Mutating a nanobody against a PadR family regulator

The target was a PadR family transcriptional regulator from Lachnospiraceae, or possibly one domain of it: MQEERDGESVNRLGFLVLSVLLANNADNRMAAMSLKEIMQTEDLDVKENTLFKKLRDYENQGYVKKGMKDGKANTFYITDDGKEFLEQNKK

The starting nanobody was: QLQLVESGGGLVQAGGSMRLSCAASGSISNSVMGWHRQAPGKQRELVAAIRGGSTIYDDSVKGRFTISRDNTKNTVYLQMNSLKVEDTAVYYCARYEHGTYGPRFYWGQGTQVTVSS

The predicted pose of the binder on its target:
């Protein structure tokens, strides 16, 4: 009753995060969302640090980029590659 | 609905300066505000944006343009110095909204800036 993980680390949190960014048109530096805004938009049922690590993973993969700061807080927006990734993996 | 009205555009010689204003019909203190421009035959492009105390600029205007806001007047400004002919465009004020309902962007009607050599 254990599901095997394939080599690619695509999970529910990753899909939810990209979906929140896309649904809110957070696809440029001006429209980027902070961790707080993402968590307030959707109950992800994870701690803030877990969300941050997922966003950093996606930044490294080119699916998100940092936008303009919200005070001292980083913000993130979905890239065209991220949109394509989401479309190819939606259920 | 929220309205954005630009003013301050006109004709200016290269090397000159100009200040654009954008008056909003409601509070902008918690908004992301920006200036975009559209030159003839080109797509609208981001020039500058302000969010709280943070600002960003297109590389082509860094060091020459300054965005600022006065939340008590619900007004955003674009100070443009060392103007070049290639800065000629219609300049639009923009506001982003984050939320489930309504438009994500609110745009003004634009103000023409023409830089002559």

The site lay mostly on two target loops, one around M30 and one around M68 and D70, with N24 and E37 on nearby helices. The nanobody's CDR1 and CDR2 met M30, CDR2 also covered the M68 loop, and CDR3 reached from N24 to E37. Numbering runs sequentially along each chain, not by an antibody scheme. Every structure and every verdict on binding here was computed from a model, not measured. Each round mutated the best design so far, the incumbent.

Round one was R51->W/R104->K. In CDR2, R51 formed salt bridges with target E37 and D70, hydrogen-bonded to the A32 backbone and lay against M68, while R104 in CDR3 rested on target N24. The variant ranked lower than the starting design. It could not be placed reliably on the target. Losing a positive charge between acidic residues seemed the likelier cause, though the mutations were not separated.

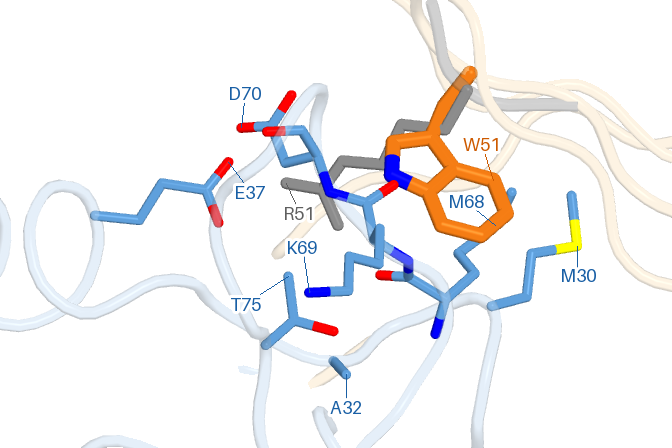
R51->W overlaid on the earlier pose, with the old side chain gray, the new one orange, and target residues including E37, M68 and D70 blue. Each close-up shows one of several predicted models, with close polar atoms joined by dashes; only those that persist from model to model count as bonds in the text.

Round two tried Y57->D, at a CDR2 residue that only grazed target R29. The mutation was predicted to be neutral. Aspartate also just brushed R29, apparently too far out for the opposite charges to help.

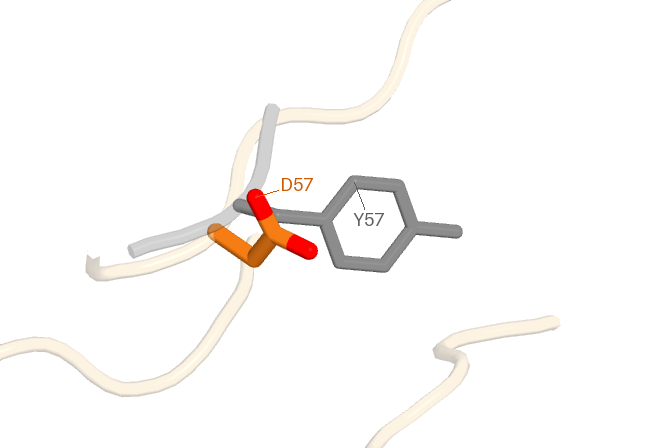
Y57->D, with no target residue close enough to draw.

Round three changed a stretch of CDR2, A49->G/I50->Y/R51->E. A49 sat against target M30 and M68, I50 skimmed M68, and R51 held its salt bridges. Predicted binding was weaker. No dependable pose emerged, but glutamate would plausibly be repelled by target E37 and D70, and glycine would remove a methyl group from between the methionines.

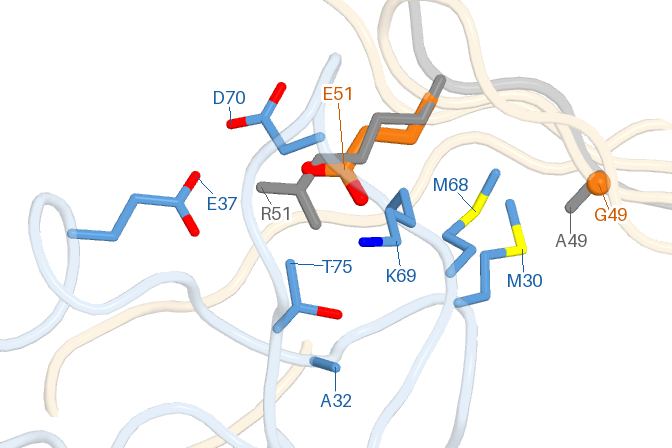
R51->E and A49->G overlaid on the earlier pose, near target M30, E37, M68 and D70.

Round four was R51->D/S54->F/Y57->F. Besides the arginine and the peripheral Y57, it replaced S54, which hydrogen-bonded to the backbone of target K69. The variant scored below the incumbent. Its placement was uncertain; an acid facing an acidic patch, or the loss of the serine hydroxyl, could have been responsible.

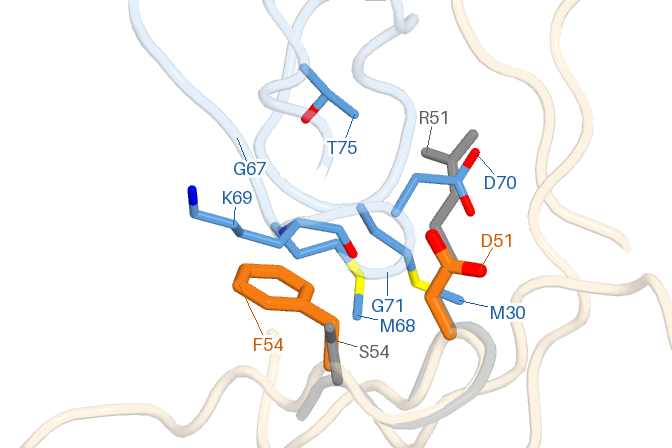
R51->D and S54->F overlaid on the earlier pose, near target M68, K69 and D70.

In round five, G34->R/A49->I altered a CDR1 glycine in faint contact with target M30 and the alanine touching M30 and M68. The result was less likely to bind, by the model. There was no trustworthy pose to inspect, but larger side chains may have crowded the space that M30 occupied.

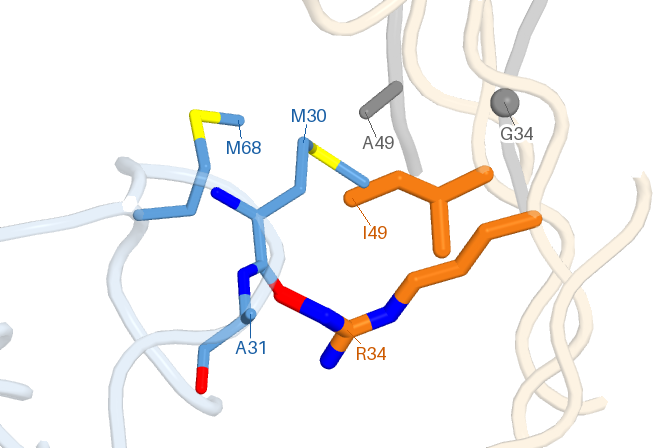
G34->R and A49->I, with target M30, A31 and M68.

Round six moved to CDR3 with Y96->L/H98->W. Y96 hydrogen-bonded to target N28 and lay against M30 and A31, while H98 touched target E37. The variant ranked about level, so the starting design stayed. Leucine kept the M30 and A31 contacts without the hydrogen bond, and tryptophan spread over target A31, M33 and E37. The gain and loss may have cancelled.

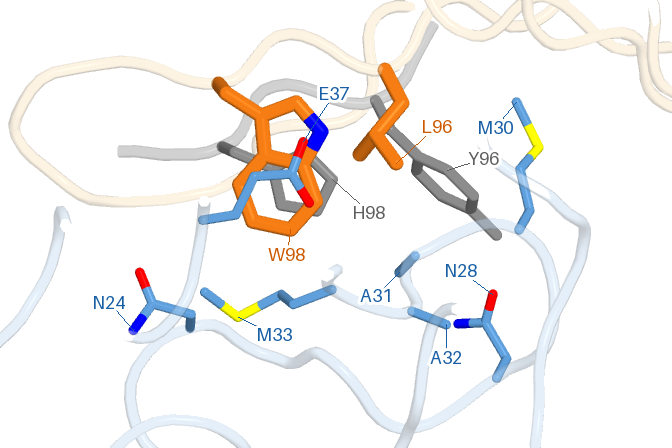
H98->W and Y96->L, with target N28, M30, A31, M33 and E37.

Round seven tried P103->F, at a CDR3 proline with no lasting target contact. Predicted binding was far stronger, and this became the incumbent. The backbone of F103 hydrogen-bonded to target N24 and N25, and the residue nestled against N24, M33 and E37. The ring probably supplied missing contact surface, while removing proline freed a backbone NH and may have let the loop settle closer.

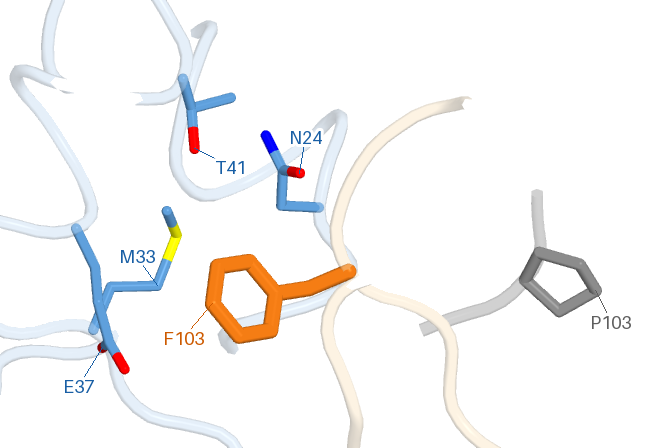
P103->F, with the old binder overlaid on the new pose, near target N24, M33 and E37.

Round eight was G53->V/F103->P/R104->Q. G53 had no steady partner, F103 held the contacts just described, and R104 by now only skirted target A23 and N25. The variant scored far below the incumbent. The pose shifted, proline merely grazed target D27, and neither V53 nor Q104 engaged the target. Undoing the previous round was the simplest explanation.

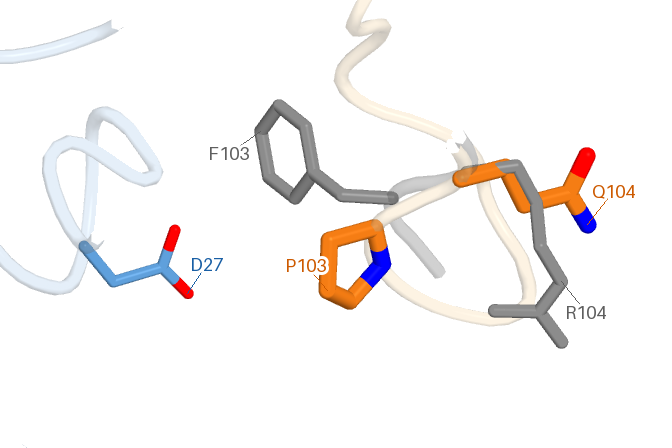
F103->P and R104->Q, with the old binder overlaid on the new pose, near target D27.

Round nine combined T55->P/Y96->F/F103->G. T55 lightly touched target M68, Y96 now met target A31 and hydrogen-bonded to the N24 backbone, and F103 lay on target N24, M33 and E37. Predicted binding was far weaker. P55 made no stable contact, and F96 met target N25 and A31 without a hydrogen bond. G103 still made backbone hydrogen bonds to target N24 and N25, suggesting that these could not replace the ring, although the other mutations may have contributed.

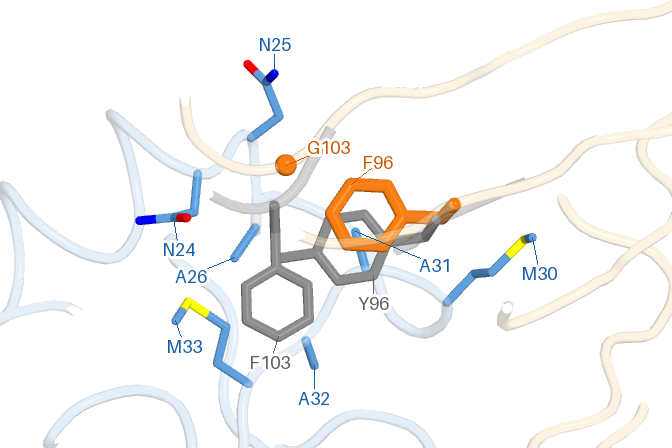
F103->G and Y96->F, with target N24, N25, A31 and M33.

Round ten was I56->Y/Y96->S. I56 in CDR2 leaned on target R29 and M68, and Y96 contacted target N24 and A31. The pair ranked higher and was carried forward. Y56 kept the same partners, while S96 touched target M30 and hydrogen-bonded to its backbone. Nearby, framework L46 reached target R29, and H98 gained a hydrogen bond to target N24 and contact with M33. In exchange, R51 lost its bond to target A32, F103 a bond to target N24, and A94 its contact with target M30. The smaller serine may have let CDR3 resettle, but neither mutation was tested alone.

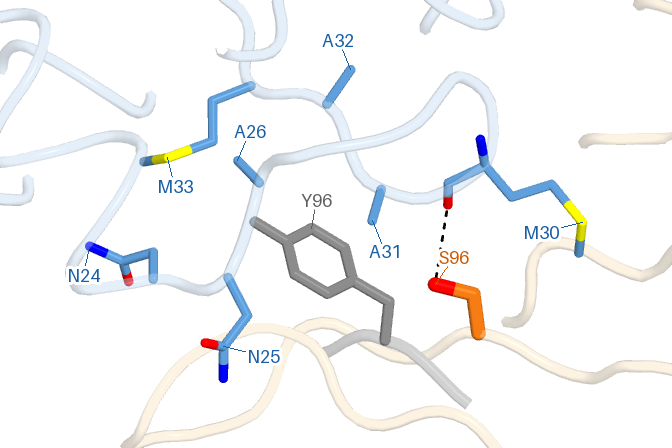
Y96->S, with target N24, M30, A31 and M33.

Round eleven, V32->W/G34->M/A49->I, changed residues surrounding target M30: V32 and A49 pressed against it, and G34 lay at its fringe. The set was predicted to be strongly deleterious. The model found no convincing placement. As in round five, added bulk probably left too little room for the target methionine.

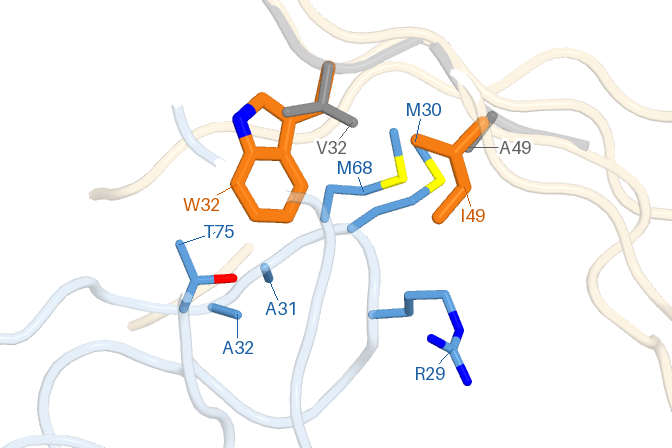
V32->W and A49->I overlaid on the earlier pose, near target M30, A31 and M68.

Round twelve tried S29->A, at a CDR1 serine with no consistent target contact. It scored about the same as the incumbent and was not kept. Alanine also stayed clear of the target, and although F103 lost its backbone hydrogen bond to target N25, there was no evident cost.

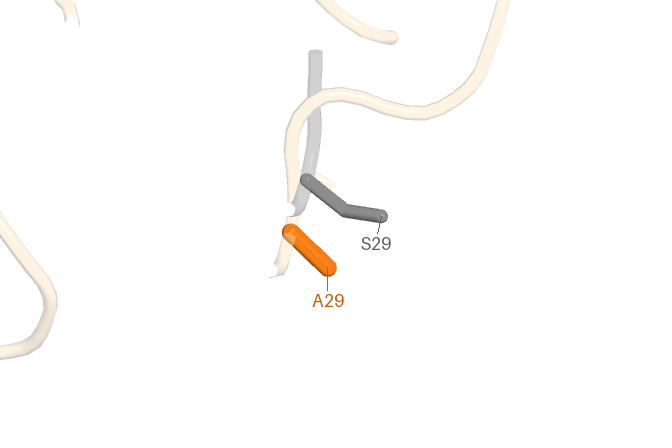
S29->A, with no target residue near enough to show.

Round thirteen was G34->D/R51->H/F105->N. G34 bordered target M30, R51 lay on target M68 and salt-bridged D70, and F105 in CDR3 covered target N28 and M30. The variant was far less likely to bind, by the model. With no reliable pose, the reasons were conjecture: polar groups would suit the methionine poorly, and a shorter, mostly neutral histidine would struggle to keep the salt bridge.

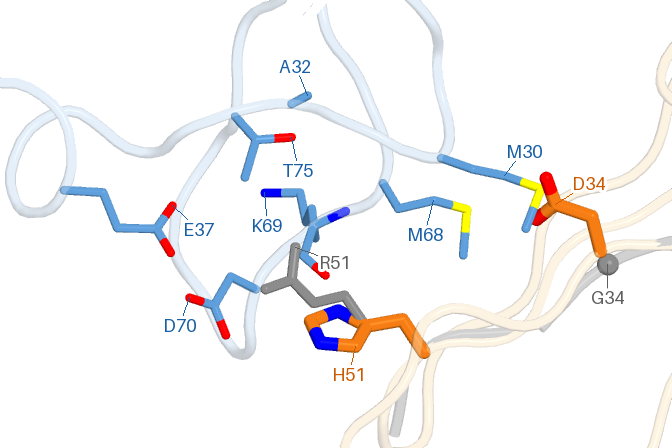
R51->H and G34->D overlaid on the earlier pose, near target M30, M68 and D70.

In round fourteen, R51->H/Y56->R replaced the arginine paired with target D70 and the tyrosine resting on target R29 and M68. The variant ranked lower. H51 only brushed target E37, whereas R56 salt-bridged E37, hydrogen-bonded to the A32 backbone and lay along M68, K69 and D70. The pose shifted, however, pulling A49 off both target methionines and breaking the bond from S96 to target M30. Those losses may have outweighed the new contacts.

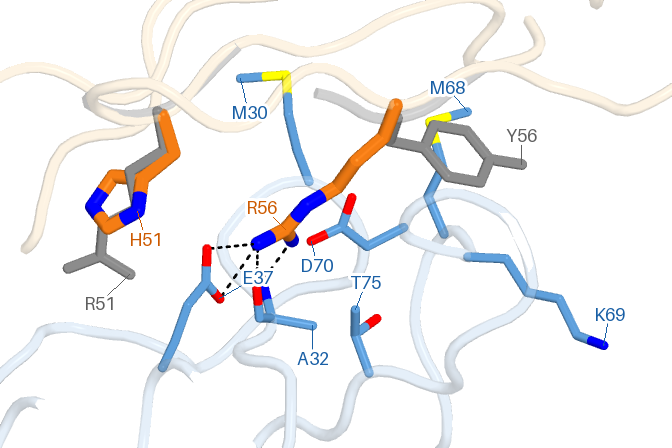
Y56->R and R51->H, with the old binder overlaid on the new pose, near target A32, E37, M68 and D70.

Round fifteen was Y56->H/H98->R/F103->G. Y56 contacted target R29 and M68, H98 hydrogen-bonded to target N24 and touched M33, and F103 now spanned target N25, A26, A31, A32 and M33. The variant scored far below the incumbent. H56 kept only M68, G103 scarcely reached N25, and S96 lost its hydrogen bond to target M30. R98 salt-bridged target E37 and bonded to the A32 backbone, but that apparently could not offset the other changes, most plausibly the missing ring.

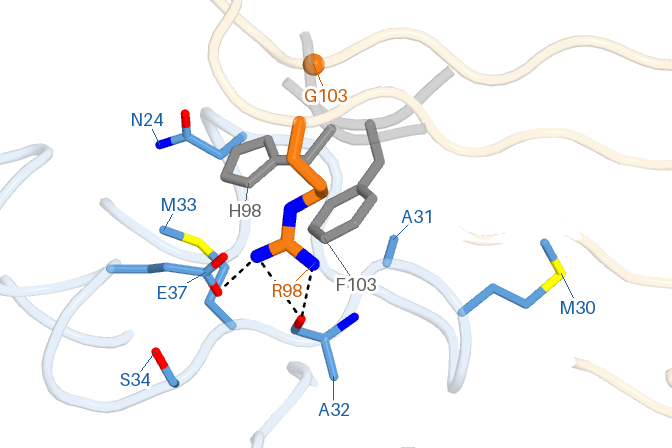
F103->G and H98->R, with target N24, A32, M33 and E37.

Round sixteen was I50->L/H98->R/F105->M. I50 had marginal contact with target M68, H98 met target N24 and M33, and F105 lay over target N28 and M30. The set was predicted to be beneficial and became the incumbent. L50 remained marginal, R98 formed a salt bridge with target E37 and a hydrogen bond to T41, and M105 stayed on target M30, which the nanobody's A94 touched again. The new charge pair was a plausible contributor, though it was never isolated and had not rescued the previous variant.

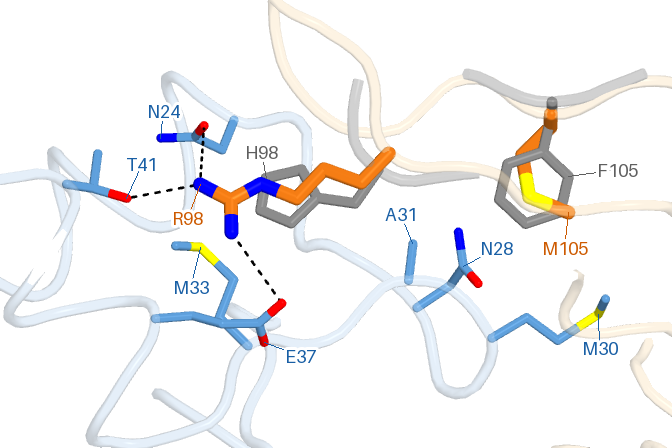
H98->R and F105->M, with target N28, M30, E37 and T41.

That design was the best overall and ranked far higher than the start. It carried I50->L/I56->Y/Y96->S/H98->R/P103->F/F105->M, giving this sequence: QLQLVESGGGLVQAGGSMRLSCAASGSISNSVMGWHRQAPGKQRELVAALRGGSTYYDDSVKGRFTISRDNTKNTVYLQMNSLKVEDTAVYYCARSERGTYGFRMYWGQGTQVTVSS

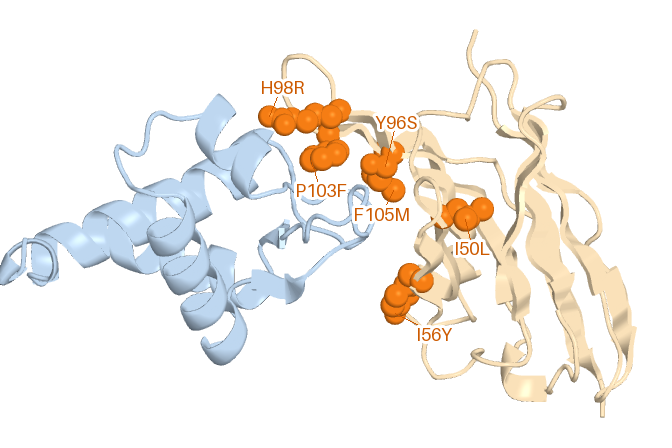
The final complex, with the target pale blue, the nanobody pale orange, and side chains that differ from the start as orange spheres.

The predictions favored a binder that surrounded target M30 without crowding it. Nanobody V32, L46, A49, A94 and M105 supplied a nonpolar lining, G34 left room, and S96 hydrogen-bonded to the methionine's backbone. They also favored phenylalanine at 103, lying across the target from N25 to M33 with its backbone bonded to N24 and N25; this was the only gain traced to a single mutation. Around that core, the preferred design paired R51 with target D70 and R98 with target E37, and laid Y56 over target R29 and M68.

What the predictions disfavored was removing the ring at 103, adding bulk at 32, 34 or 49, and replacing the arginine at 51, although those lessons came from combined mutations. Single changes at the nanobody's outlying positions 29 and 57 made little difference to predicted binding.